Q: The target is a DUF2470 domain-containing protein from Prochlorococcaceae.

Target sequence: MSADPLTAAVSERICKHMNDDHADAVLSYARHYGGIQQADQARMLAIHPDAMELEVDGATIRVPFDHTLGDSEDAHRTLVAMLRALPGPA

Starting minibinder: MKLKKIIEEILQKLISKLTIIALALSEIYLFGYAYGNEPPKIKIYKKIIKIIKKIKKKLKKKLKKVKQ

A: All structures and outcomes here are model predictions, untested by experiment.

Q: Does the binder swap A22Y favour or disfavour binding?

A: It is predicted to disfavour binding strongly. A22, in the binder's first helix, only grazes the target's H22. With tyrosine there, no reliable pose emerges, perhaps because the ring lacks room.

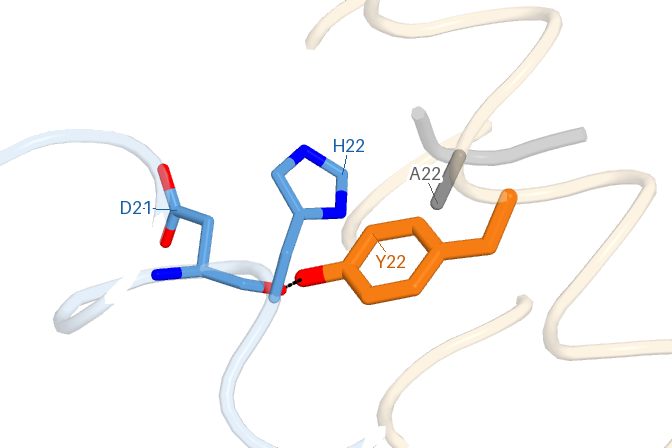
A22Y near the target's D21 and H22, with the old side chain gray, the new one orange and target residues blue. Only one of the repeated predictions is pictured each time, with dashes for its possible hydrogen bonds; only those that persist from model to model count as bonds in the text.

Q: Which binds more tightly, S16A/L23F/K56Y or the baseline?

A: The baseline, by a wide predicted margin. L23 nestles among the target's M18, H22, L79, V80 and L83, while K56, in the second helix, forms a salt bridge with its D24. S16 only brushes its P89. The variant has no dependable pose. Phenylalanine may crowd the pocket and tyrosine removes a charge, but their effects cannot be separated.

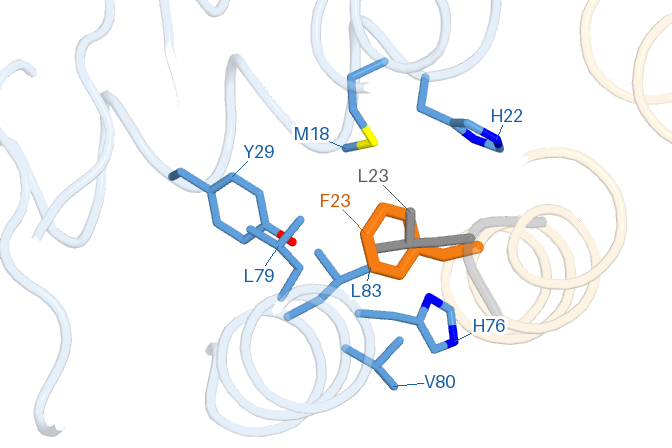
L23F among the target's M18, H22, H76, L79, V80 and L83.

Q: Is L30S/G32L/A34Y an upgrade or a downgrade?

A: A large predicted downgrade, with no settled pose. L30 lies against the target's I14, H17 and H76, a surface serine is probably too small to cover. The loop residues G32 and A34 make little contact, though bulkier replacements could distort the turn.

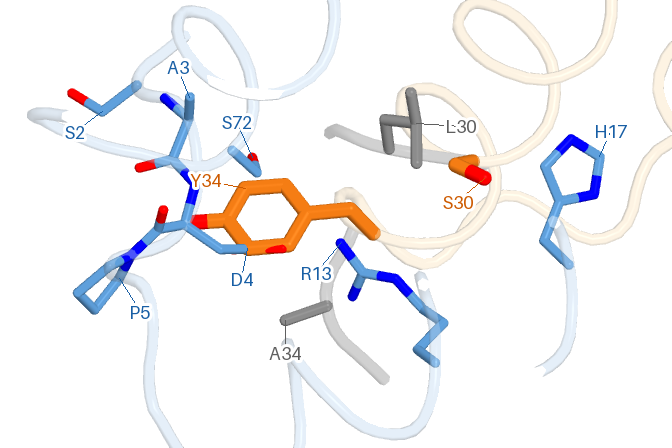
L30S and A34Y laid onto the earlier pose, near the target's D4, R13 and H17.

Q: Should I worry that A24E might harm binding?

A: No, it is predicted to enhance binding, and becomes the baseline. A24, in the first helix, scarcely reaches the target's H76 and V80. Glutamate rests against V80 and forms a salt bridge with the target's R84, so both its length and its charge probably help.

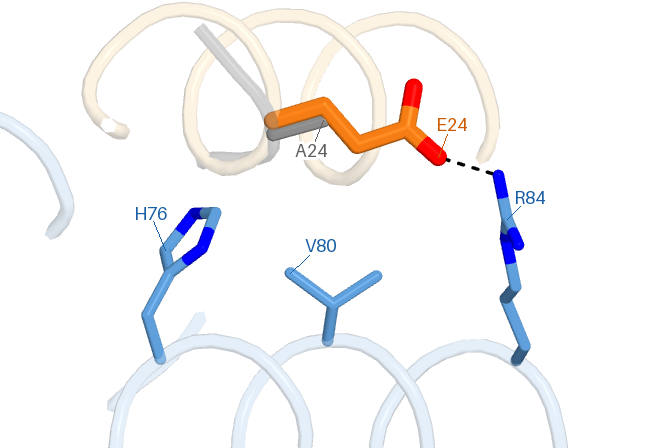
A24E beside the target's H76, V80 and R84.

Q: What is the net effect of L23A/E24Y/L30H?

A: A large predicted loss, and the pose becomes uncertain. Alanine shortens the binder's pocket-filling L23, tyrosine forfeits the salt bridge to the target's R84, and histidine brings a polar ring to its I14 and H17. Any of these could contribute.

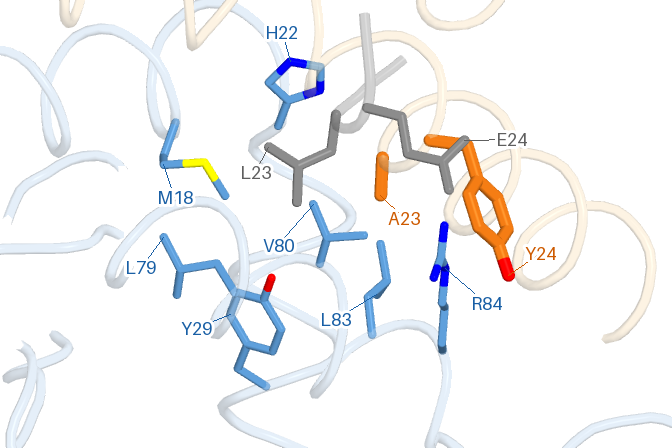
L23A and E24Y near the target's M18, L79, V80, L83 and R84.

Q: What is the binding outcome of K13R/L30I/F31E?

A: A predicted improvement, and all three swaps join the baseline. The binder's R13 touches the target's P89, as lysine did. I30 keeps leucine's contacts with the target's I14 and H17, adding H76 and a backbone hydrogen bond to the target's R13. At the helix's end, E31 gives up phenylalanine's packing on the target's I14 and L79 but hydrogen-bonds to H76, despite the nearby negative E73. The gain belongs to the set.

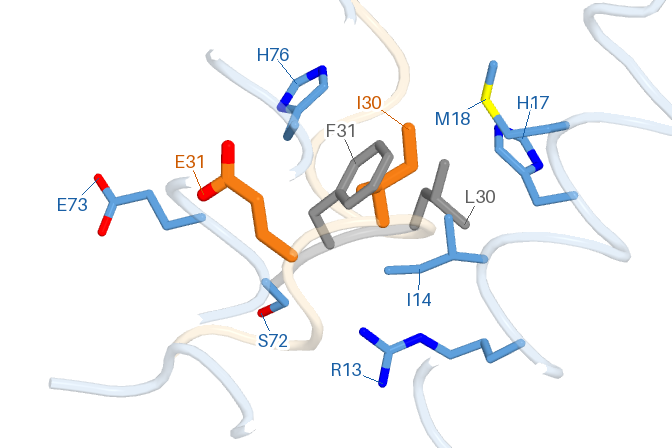
F31E and L30I near the target's R13, I14, H17, S72, E73 and H76.

Q: Does T19R/I20L/E27F favour or disfavour binding?

A: It is predicted to favour binding, and this first-helix trio is carried forward. R19 retains threonine's contacts with the target's D24 and A25, while extending to L83 and hydrogen-bonding to S28. L20 lies on the target's L83 and R84 as isoleucine did, and F27, like glutamate, only skims its H76. Arginine's reach is a plausible explanation, though it is not tested alone.

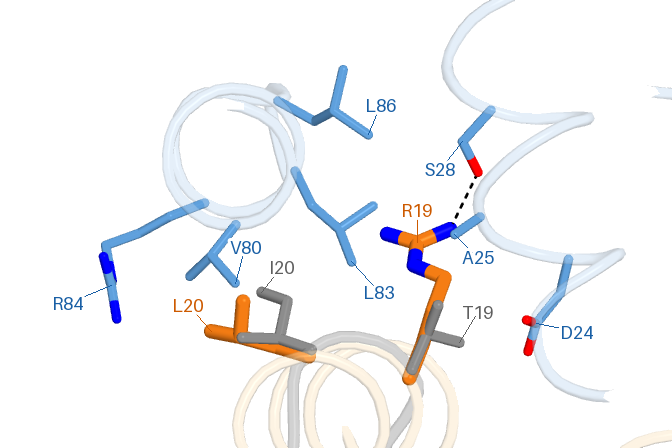
T19R and I20L near the target's D24, A25, S28, L83 and R84.

Q: Which binds more tightly, K47R/I49T/K53L or the baseline?

A: The baseline is predicted to. In the second helix, positions 47 and 49 make no lasting target contact before or after. K53 hydrogen-bonds to the backbone of the target's D20 and pairs with its D21, whereas leucine merely rests on D21. Losing that charge may matter, but the accompanying swaps cloud the cause.

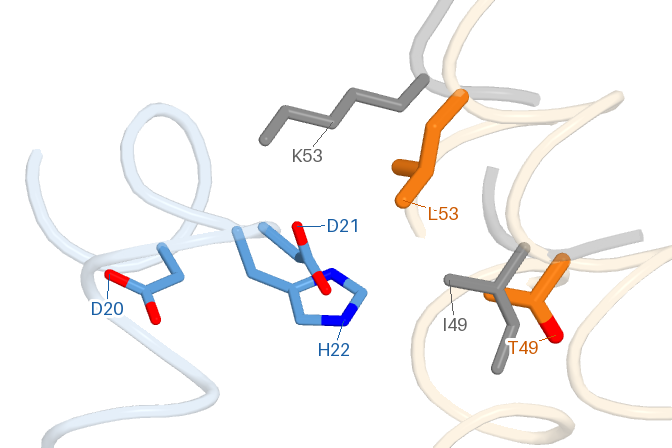
K53L and I49T near the target's D20, D21 and H22.

Q: Is Q12K/Y35N/K47R an upgrade or a downgrade?

A: A steep predicted downgrade. K12 leans on the target's P89 more than glutamine did, N35 loses tyrosine's faint touch on its S2, and R47 remains out of contact. The pose shifts, and the binder's E24, Y29 and I30 lose backbone hydrogen bonds to the target. Which swap drives this is unclear.

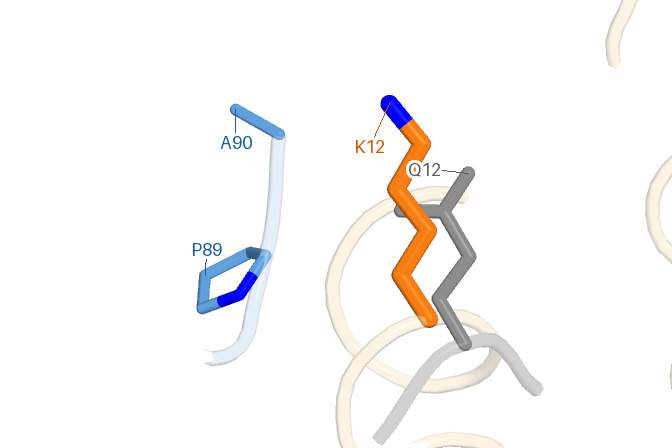
Q12K beside the target's P89 and A90.

Q: Should I worry about I49T on its own?

A: Yes, binding is predicted to worsen sharply, more than when K47R and K53L accompany it. Neither side chain steadily touches the target, so direct contacts do not explain this. Threonine might weaken packing between the binder's helices.

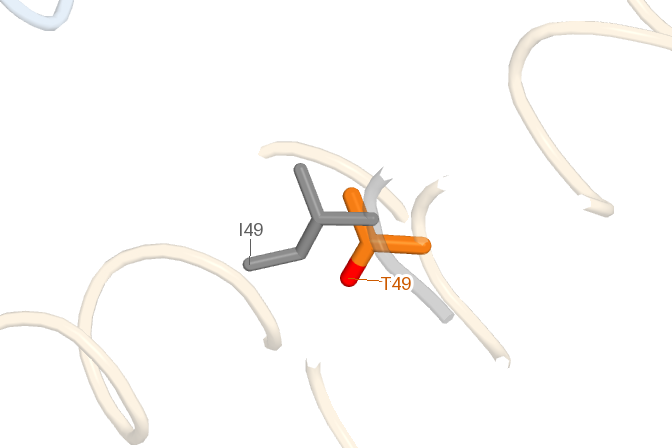
I49T, with no target residue close enough to be drawn.

Q: What is the net effect of E9R/S16A/K17P?

A: A heavy predicted loss, with no trustworthy pose. E9 grazes the target's P89, while S16 and K17 have no regular contact. Proline could disrupt the binder's first helix, although these swaps are only seen together in this variant.

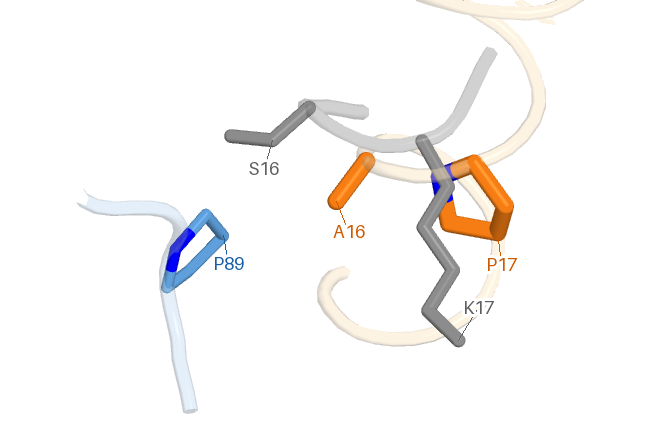
S16A and K17P near the target's P89.

Q: What is the binding outcome of Y35N alone?

A: A predicted reduction. Tyrosine in this loop hardly meets the target's S2, whereas asparagine packs against it and hydrogen-bonds to it. However, the binder's L23 and E24 lose their backbone hydrogen bonds to the target's H76. A peripheral gain apparently does not offset disturbance at the centre.

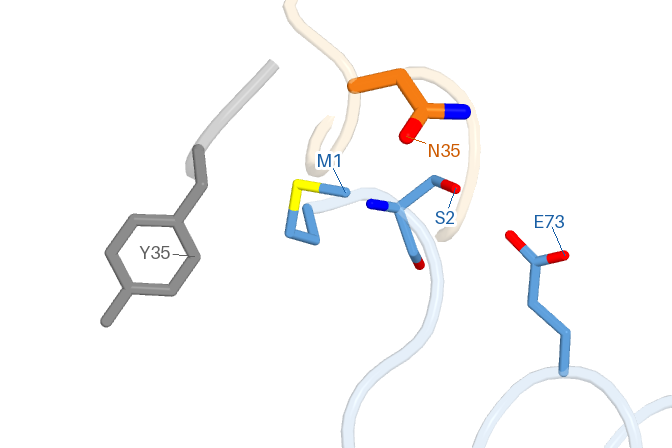
Y35N near the target's M1, S2 and E73, with the old binder laid onto the new pose.

Q: Does K56N favour or disfavour binding?

A: It is predicted to disfavour binding greatly. Lysine forms a salt bridge with the target's D24, while the shorter, neutral asparagine makes no sustained contact. The binder's L23 also loses touch with the target's L79. This lone swap suggests that the charge pair helps seat the binder.

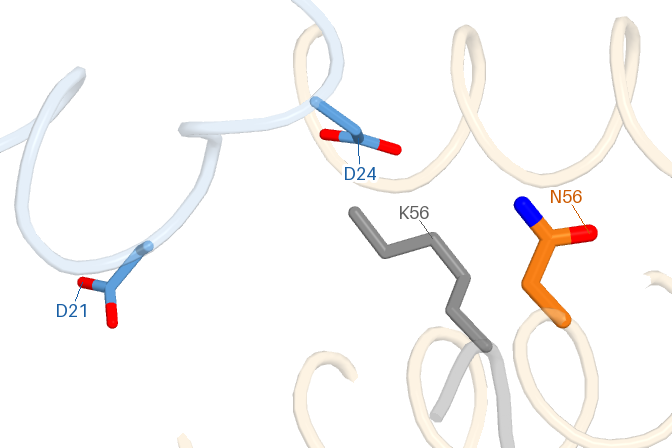
K56N near the target's D21 and D24.

Q: Which binds more tightly, Q12N/E31D/Y33N or the baseline?

A: The baseline, by far, in the prediction. N12 gains packing on the target's P89, and position 33 stays out of contact. D31 still hydrogen-bonds to the target's H76 and sits near its E73, but loses the packing on H76 and the backbone bond to S72. The pose moves. Aspartate may be too short, though it is not isolated here.

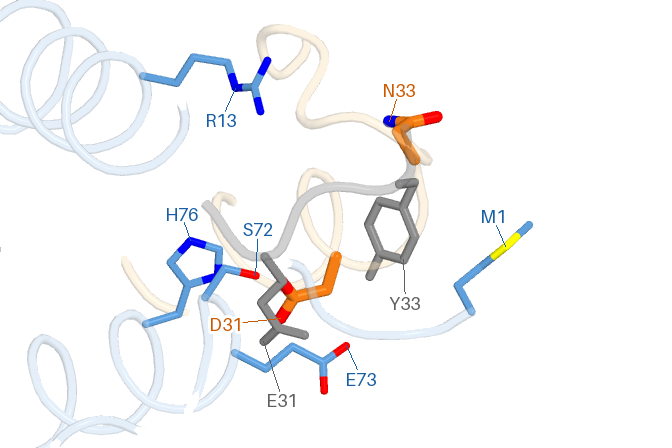
E31D and Y33N near the target's R13, S72, E73 and H76.

Q: Is R13S/A22S/I30K an upgrade or a downgrade?

A: A major predicted downgrade, with a displaced pose. S13 keeps little of arginine's contact with the target's P89, while S22 gains a hydrogen bond to its H22. K30 loses isoleucine's hold on the target's R13, I14, H17 and H76. Lysine probably suits this partly nonpolar patch poorly, though the serines may share responsibility.

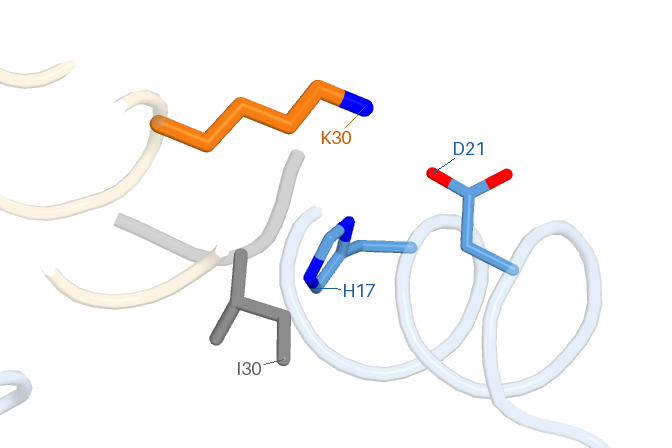
I30K near the target's H17 and D21, with the old binder laid onto the new pose.

Q: Should I worry about the binder swap Y29R?

A: Yes, binding is predicted to fall markedly. Tyrosine packs on the target's H17 and makes a backbone hydrogen bond to the target's R13. Arginine keeps the packing, hydrogen-bonds to H17 and pairs with the target's D21. Yet the bond to R13 disappears, and neighbouring I30 loses contact with the target's R13 and I14. The aromatic ring may help position this end of the helix.

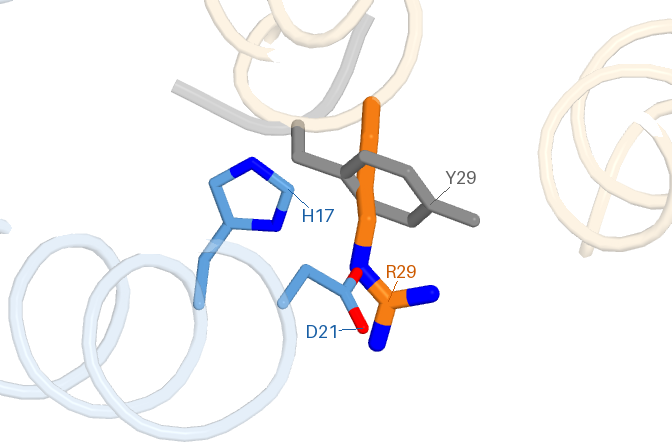
Y29R beside the target's H17 and D21.

Q: Which design comes out best overall?

A: The one carrying K13R/T19R/I20L/A24E/E27F/L30I/F31E, with a confidently modelled interface and far better predicted binding than the start.

Final sequence: MKLKKIIEEILQRLISKLRLIALELSFIYIEGYAYGNEPPKIKIYKKIIKIIKKIKKKLKKKLKKVKQ

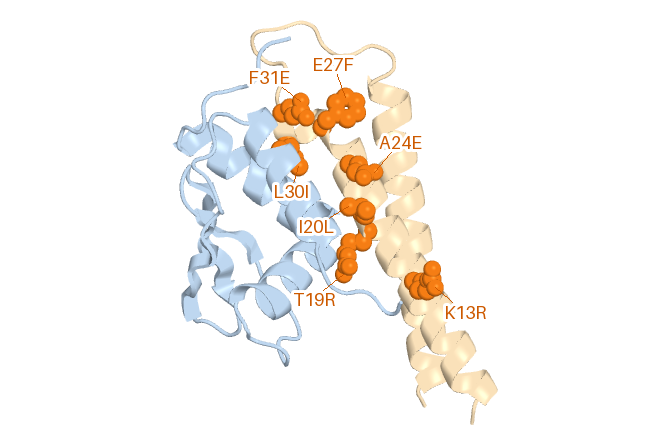
The final complex, with the target pale blue, the binder pale orange and side chains that differ from the start as orange spheres.

Q: What does this target want from a binder?

A: The predictions favour a first helix with aliphatic side chains at 20, 23 and 30: L20 on the target's L83 and R84, L23 in the pocket around M18, L79 and V80, and I30 against I14 and H17. Tyrosine at 29 and the small, hydrogen-bonding S26 also meet the target's H17.

Around that core, they favour long charged side chains: the binder's R19 reaching the target's S28, E24 pairing with R84, and E31 bonding to H76. From the second helix, K53, K56 and K60 meet the target's acidic D20, D21 and D24. Support is most direct for E24, Y29 and K56, each tested by a lone swap.

They argue against a bulky ring at binder position 22, losing the charge at 56 and, less certainly, polar residues at 30 or proline within the first helix. They also favour keeping I49 and Y35, despite their scant target contact, and warn against trading central contacts for a new hydrogen bond or salt bridge.